# Fitting a minibinder to an ESX-1 secretion-associated protein

This site on a Nocardia ESX-1 secretion-associated protein mixes alanines and larger hydrophobic residues with polar and charged groups. A binder must cover the greasy patches without stripping polar atoms of water and leaving them unpaired.

Target sequence: MSLPTQQEIFTNALRHLDLARAALAESRDWLASDWAGVETGLSLPREVGEQRTRVRTAISAAKNEVDDARHALHEALRHYAPPEHGRVLEDPRAEIADDRGTR

The starting binder, 88 residues in two helices: MEEEEFEEEDEEFDEKFIRKFIKFVKKVAKSIEEALDEVFDFLDNLIKYVLKHKDDPDAEEKVEMLRKHKRRLRSIFEKAAEALESIN

This is the structural model for those sequences.
């Protein structure tokens, strides 16, 4: 492959944003679960609990920013792409509805 | 109608969108970096907490799980940052 096209560059960035989004979701799940081994101390220190809350908030904010960038990349790709020939989906609402489950 | 100006405005839209997109990507990269710093600090404090409770027979496994997660997060976010920086 010689030089990437603009579409390939945007698609690669979208792919890595999807991976980062998944990693953020995994980190959030770790924070939401009470670790059985940590619970053997019967109570987490308060500073750890407060830190957990701050990190959860930061993760949520980062996820929202990633989602906004993903939406912008999708718009850029749509604008660059030639008109569709009806091979995939004719209803753009179906695609959008799948993505906005955070509300 | 005057809708034919769409194509010239599409070229102007592409340039304007690209500038706006680059600004937004830098904002996203900063937000991710901040979240990563918070997650690493939390994971480090959890590791210290688990190590203080050495009577837990699973302590070594828990520390390794936390360290592995931290390494994986670092790798994923470094690659995402590289991909975002390549957009210019």
């Amino acid at each position: 492959m010689s030089l990437p096209t603009q579409q390939e560059i945007f698609t690669n960035a979208l792919r890595h944003l999807d991976l980062a989004r998944a990693a953020l979701a995994e980190s959030r799940d770790w924070l939401a679960s009470d670790w059985a081994g940590v619970e053997t101390g019967l109570s987490l220190p308060r500073e750890v609990g407060e830190q957990r809350t701050r990190v959860r908030t930061a993760i949520s904010a980062a996820k929202n920013e990633v989602d906004d960038a993903r939406h912008a990349l999708h718009e850029a790709l749509r604008h660059y792409a030639p008109p569709e020939h009806g091979r995939v989906l004719e209803d753009p609402r179906a695609e959008i509805a799948d993505d906005r489950g955070t509300r | 109608m005057e809708e034919e100006e769409f194509e010239e405005e599409d070229e102007e839209f592409d340039e304007k969108f690209i500038r706006k997109f680059i600004k937004f990507v830098k904002k996203v990269a900063k937000s991710i970096e901040e979240a990563l710093d918070e997650v690493f600090d939390f994971l480090d404090n959890l590791i210290k907490y688990v190590l203080k409770h050495k009577d837990d027979p699973d302590a070594e496994e828990k520390v390794e799980m936390l360290r592995k997660h931290k390494r994986r997060l670092r790798s994923i976010f470094e690659k995402a940052a590289e991909a975002l920086e390549s957009i210019n």

Structures and outcomes are computed rather than measured, with each verdict reflecting how a prediction rates the interface. Every variant is built on the running best and compared with it.

## E to L at position 3, E to D at 8, L to N at 73

Binder E3 and E8 have no steady target partners, while L73, in helix 2, rests on target A23. The modelled interaction gets much stronger, and this becomes the running best.

N73 hydrogen-bonds to target S27. Pairing an amide with that hydroxyl plausibly helps, although the three swaps are not tested separately.

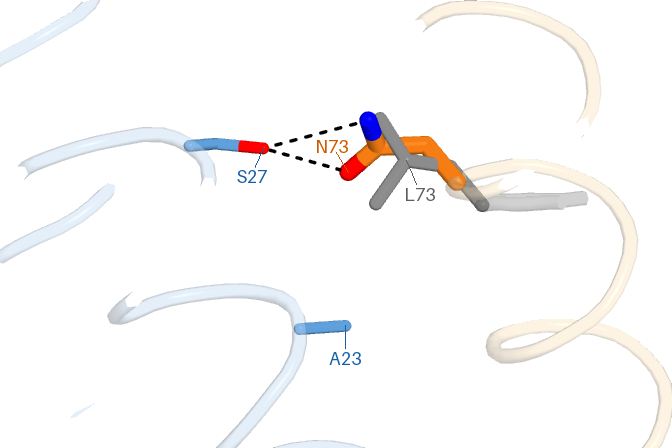
L to N at position 73 near target A23 and S27, with the old side chain gray, the new orange and target residues blue. Each close-up shows one of several predicted models, with close polar atoms joined by dashes; the text counts only contacts that most of the models share.

## K to V at position 27, L to E at 46, Y to F at 49

In helix 1, K27 meets target E65, L46 touches target W35, V38 and L44, and Y49 hydrogen-bonds to the target's S43 backbone. The calculation disfavors this variant.

V27 only grazes its partner, F49 lacks the hydrogen bond, and E46 meets target A36 instead. Putting charge into a greasy patch may be costly.

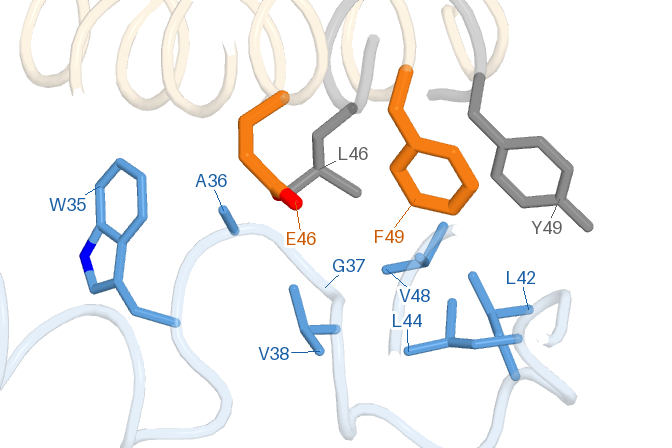
Y to F at position 49 and L to E at 46, near target W35, A36 and L44.

## F to K at position 13, K to N at 62

Binder F13 lies against target A76 and H79, while K62 hydrogen-bonds to the target backbone at V38 and T40. The pair is predicted to be harmful.

The binder shifts, K13 has no lasting contact, and N62 touches only target G37. Either lost packing or lost hydrogen bonds could be responsible.

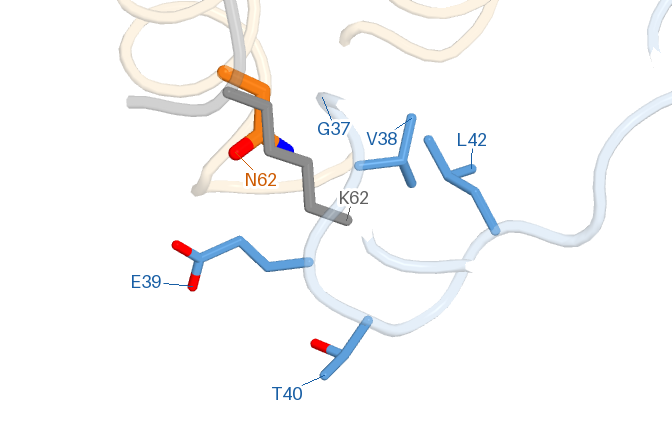
K to N at position 62, beside target G37, V38 and T40.

## L to T at position 66, A to M at 80

In helix 2, L66 touches target W30 and A80 touches target A20. This variant is far inferior by the score.

T66 hardly reaches the tryptophan, while M80 adds target H16. Threonine may cover the ring poorly, or methionine may crowd a close approach between helices.

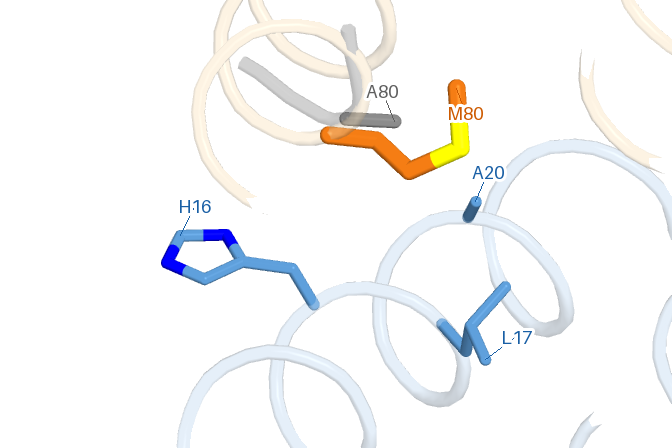
A to M at position 80, with target H16, L17 and A20.

## K to L at position 62, M to Q at 65, S to N at 86

Binder K62 and M65 meet the target loop at V38, and S86 has no regular partner. The swaps are predicted to destabilize the complex.

In a shifted pose, L62 and Q65 meet target W30, and N86 brushes target I9. The lysine's backbone hydrogen bonds again disappear, a possible cause.

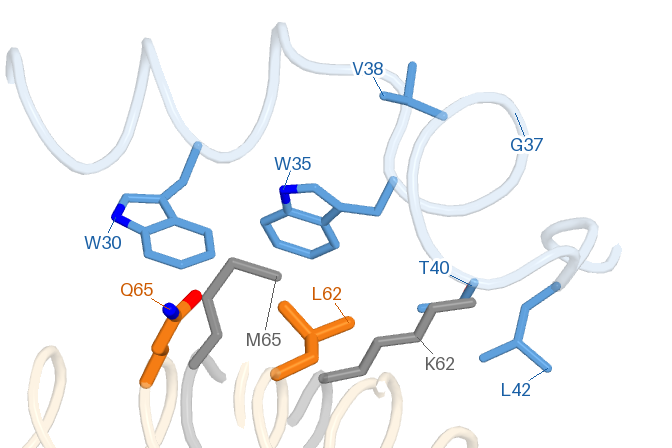
K to L at position 62 and M to Q at 65, near target W30, V38 and T40.

## M to F at position 1, L to M at 46

Binder M1 has no steady contact, whereas L46 sits against target W35, V38 and L44. The swaps are predicted to be harmless but bring no gain, so neither is kept.

F1 stays free, and M46 still reaches target W35 and L44. A flexible hydrophobic chain seems a fair substitute for leucine.

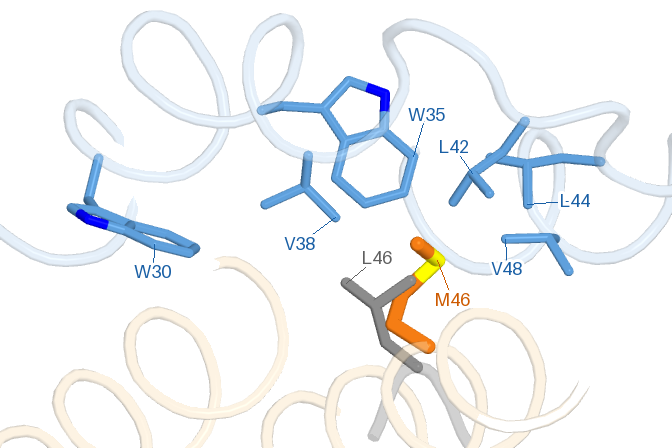
L to M at position 46, among target W35, V38 and L44.

## A to E at position 35, D to A at 56

Binder A35 nestles against target A58 and I59, while D56, in the connecting loop, skims target T40 and L42. The modelled interaction gets weaker.

The binder moves, E35 meets target A62, and A56 loses touch. Glutamate may be too large and polar for the alanine's spot.

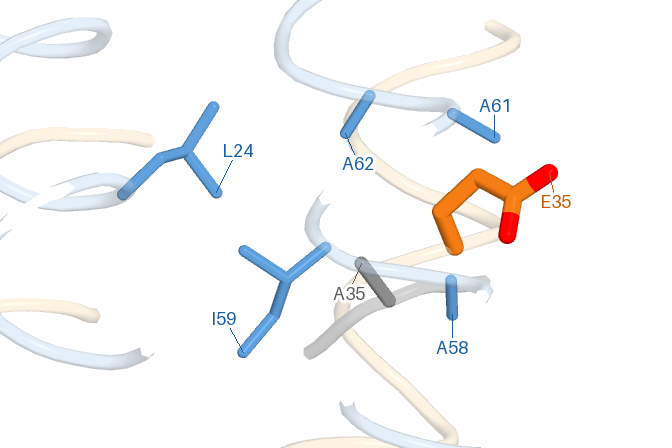
A to E at position 35, near target A58, I59 and A62.

## V to T at position 50, R to N at 72

Binder V50 lightly touches target V38 and L42, and R72 forms a salt bridge with target E26. The variant is inferior by the score.

Neither new residue holds a contact. Short, neutral asparagine cannot replace the charge pair, which likely contributes.

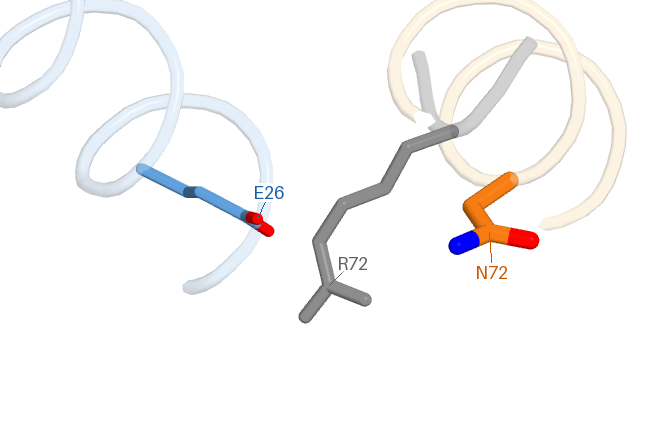
R to N at position 72, opposite target E26.

## V to R at position 28, H to L at 53

Binder V28 contacts target E65 and V66, and loop residue H53 leans on target L42. These swaps are predicted to be harmful.

R28 gains a salt bridge to target E65, but the binder shifts and L53 has no partner. The new charge pair may not repay the disturbed packing.

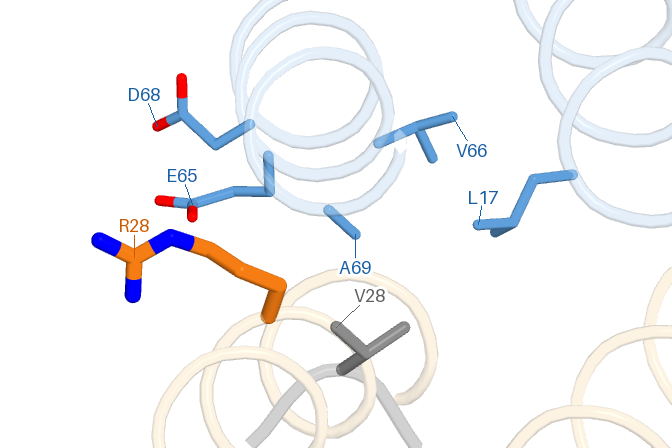
V to R at position 28, with target E65, V66, D68 and A69.

## F to L at position 6, I to L at 76

Binder F6 makes no steady contact, and I76, in helix 2, touches target A23. The calculation favors the variant, and both swaps carry forward.

L6 remains free and L76 touches the same alanine, so the contacts do not explain the gain. Leucine's greater preference for helices is one possibility.

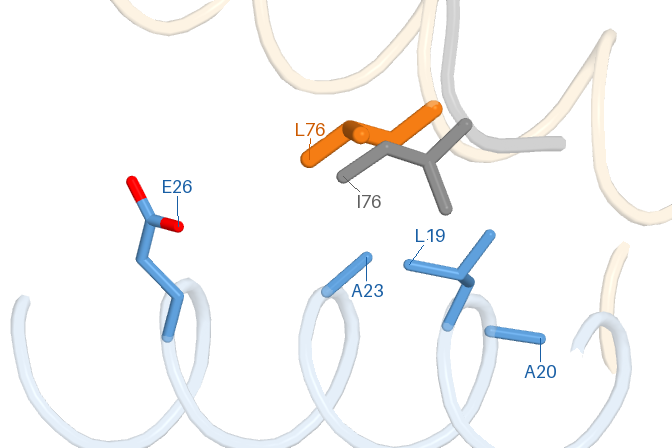
I to L at position 76, near target L19, A20 and A23.

## S to L at position 31, F to W at 42, L to F at 43

In helix 1, S31 meets target A62 and E65, and L43 meets target W30. F42 spans target W30, L31, W35, Q51, R52 and V55. The modelled interaction weakens.

Binder L31 adds target A61 and W42 hydrogen-bonds to the target's V48 backbone, but neither W42 nor F43 holds target W30. Three enlargements together may fit poorly.

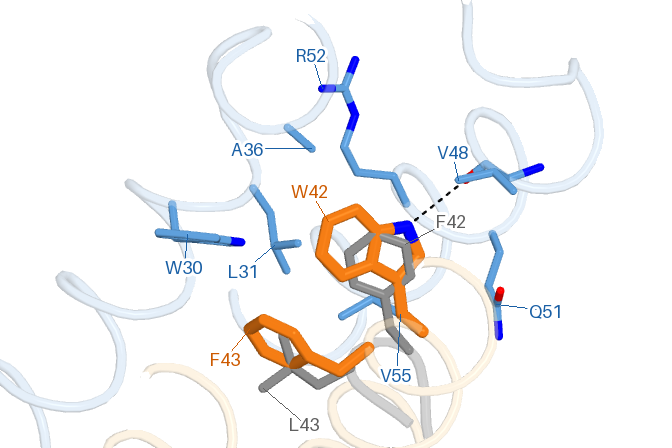
F to W at position 42 and L to F at 43, near target W30, V48 and Q51.

## F to A at position 13, I to L at 18

Binder F13 covers target A76 and H79, while I18 just reaches target Q6. The pair is predicted to destabilize the complex greatly.

L18 finds target F10, but A13 makes no lasting contact, and binder F17 loses target A72 and L73. Both variants lacking F13 fare worse, hinting that its ring supports this end.

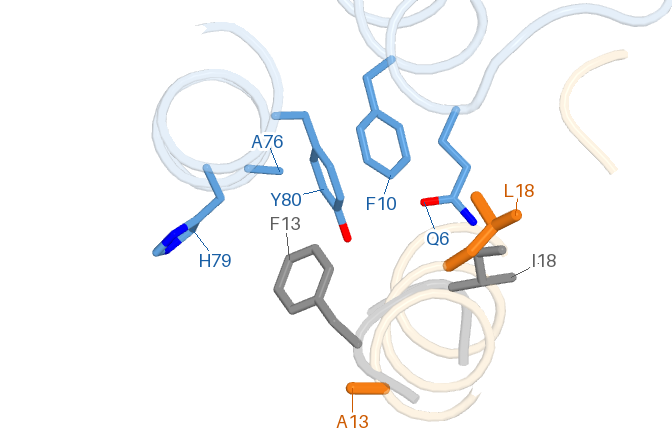
F to A at position 13 and I to L at 18, with target F10, A76 and H79.

## E to D at position 38, F to V at 42, N to A at 45

Binder E38 touches target V55, F42 fills the neighboring hydrophobic patch, and N45 hydrogen-bonds to target Q51. The calculation strongly disfavors this variant.

No reliable arrangement emerges, so new contacts cannot be read. Shortening three side chains on one helix face may remove too much at once.

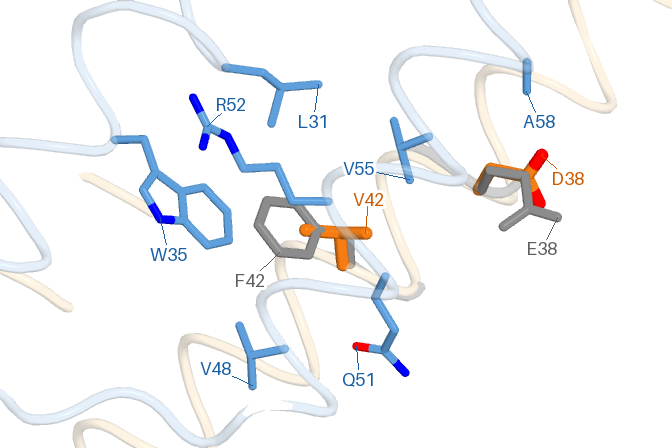
F to V at position 42 and E to D at 38, with target W35, Q51 and V55.

## E to S at position 7, F to E at 42, K to E at 79

Binder E7 and K79 lack steady partners, while F42 has broad contacts including target W30, W35 and V55. The swaps are predicted to be helpful, giving a new running best.

The binder resettles, with S7 still free. E42 hydrogen-bonds to target Q51 and touches target V55, and E79 meets target H16. Polar pairing in the new pose may compensate for the lost ring, though no swap can be credited alone.

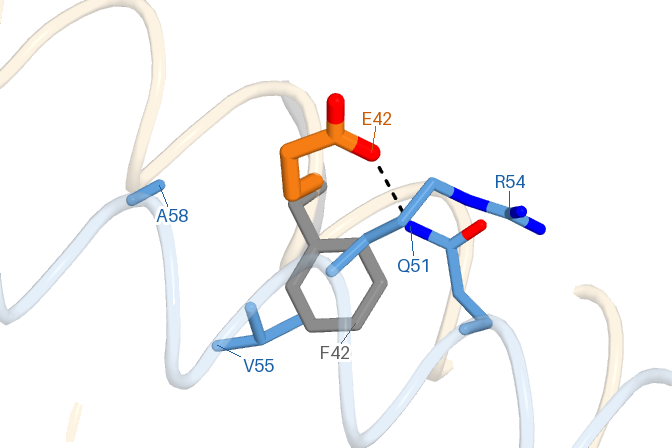
F to E at position 42 near target Q51 and V55, with the old binder laid onto the new pose.

## V to N at position 28, K to M at 54, F to I at 77

Binder V28 now touches target D68 and A69, K54 is free, and F77 reaches target A20, L24 and V66. The modelled interaction is essentially unchanged, and the running best stays.

N28 and I77 keep only part of that packing, while M54 gains target L44, P45 and V48. Gains and losses may cancel.

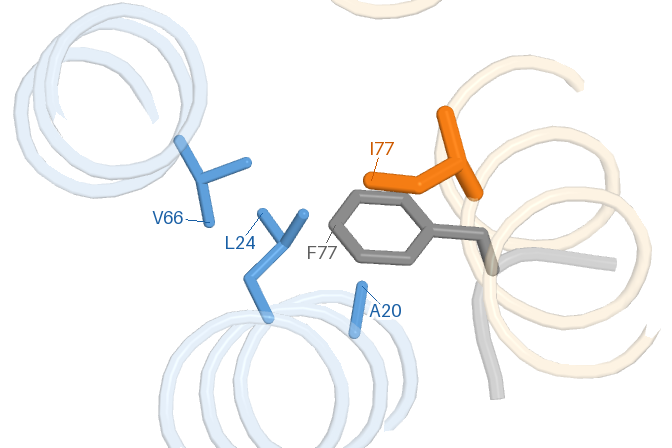
F to I at position 77, with target A20, L24 and V66.

## I to V at position 32, E to K at 42, L to R at 66

Binder I32 rests on target E65 and V66, E42 bonds to target Q51, and L66 covers target W30. The variant is predicted to be very harmful.

The binder cannot be placed with confidence, so explanations are tentative. K42 may be repelled by target R52 and R54, and R66 may bring charge where leucine fits better.

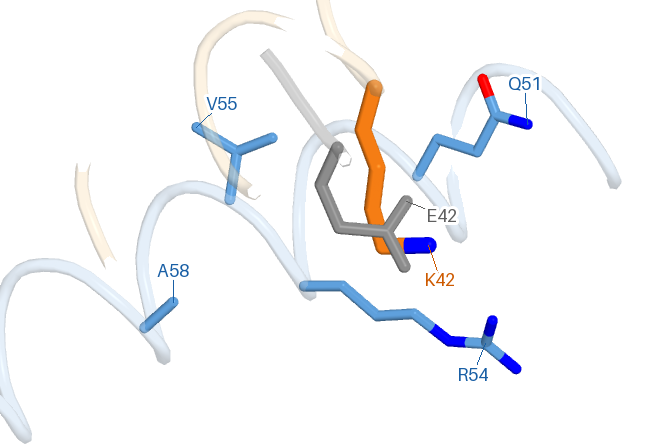
E to K at position 42, with target Q51, R54 and V55.

## The resulting design

The overall best is the variant that introduces S7, E42 and E79, and it also inherits L3, L6, D8, N73 and L76. It is far superior to the start by the score, with a confidently predicted interface.

Final sequence: MELEELSDEDEEFDEKFIRKFIKFVKKVAKSIEEALDEVFDELDNLIKYVLKHKDDPDAEEKVEMLRKHKRRNRSLFEEAAEALESIN

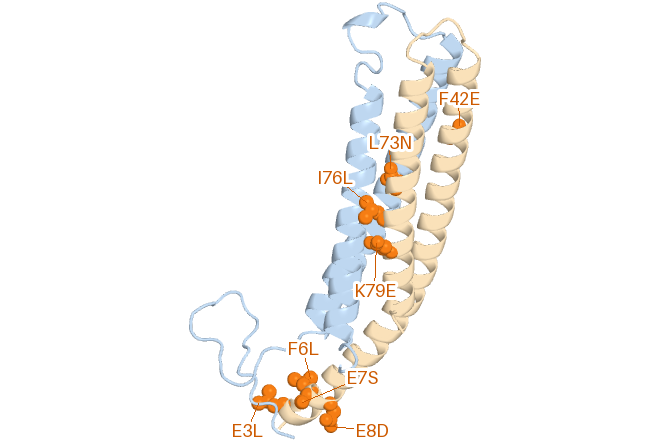
The final complex, with the target pale blue, the binder pale orange and side chains that differ from the start as orange spheres.

## What this target wants from a binder

The predictions favor hydrophobic packing along both binder helices. On helix 1, aromatic F17, F21 and F24 cover the region around target A72 and A76. Aliphatic V28, I32, A35 and V39 follow the same target helix, and binder L46 reaches target W35. On helix 2, L66 covers target W30, while L76 and F77 lie over target A20.

They also favor polar side chains with specific partners: binder N73 and H69 with target S27, binder R72 with target E26, and, in the final pose, binder E42 with target Q51 and binder K52 with target E47.

Because swaps come in groups, the warnings are provisional. Disfavored variants remove binder F13, K62 or R72, make position 66 polar, put charge at 28, 35 or 46, or enlarge A80. At position 42, phenylalanine and glutamate each appear in favored designs, in different poses, whereas tryptophan, valine and lysine appear only in disfavored ones.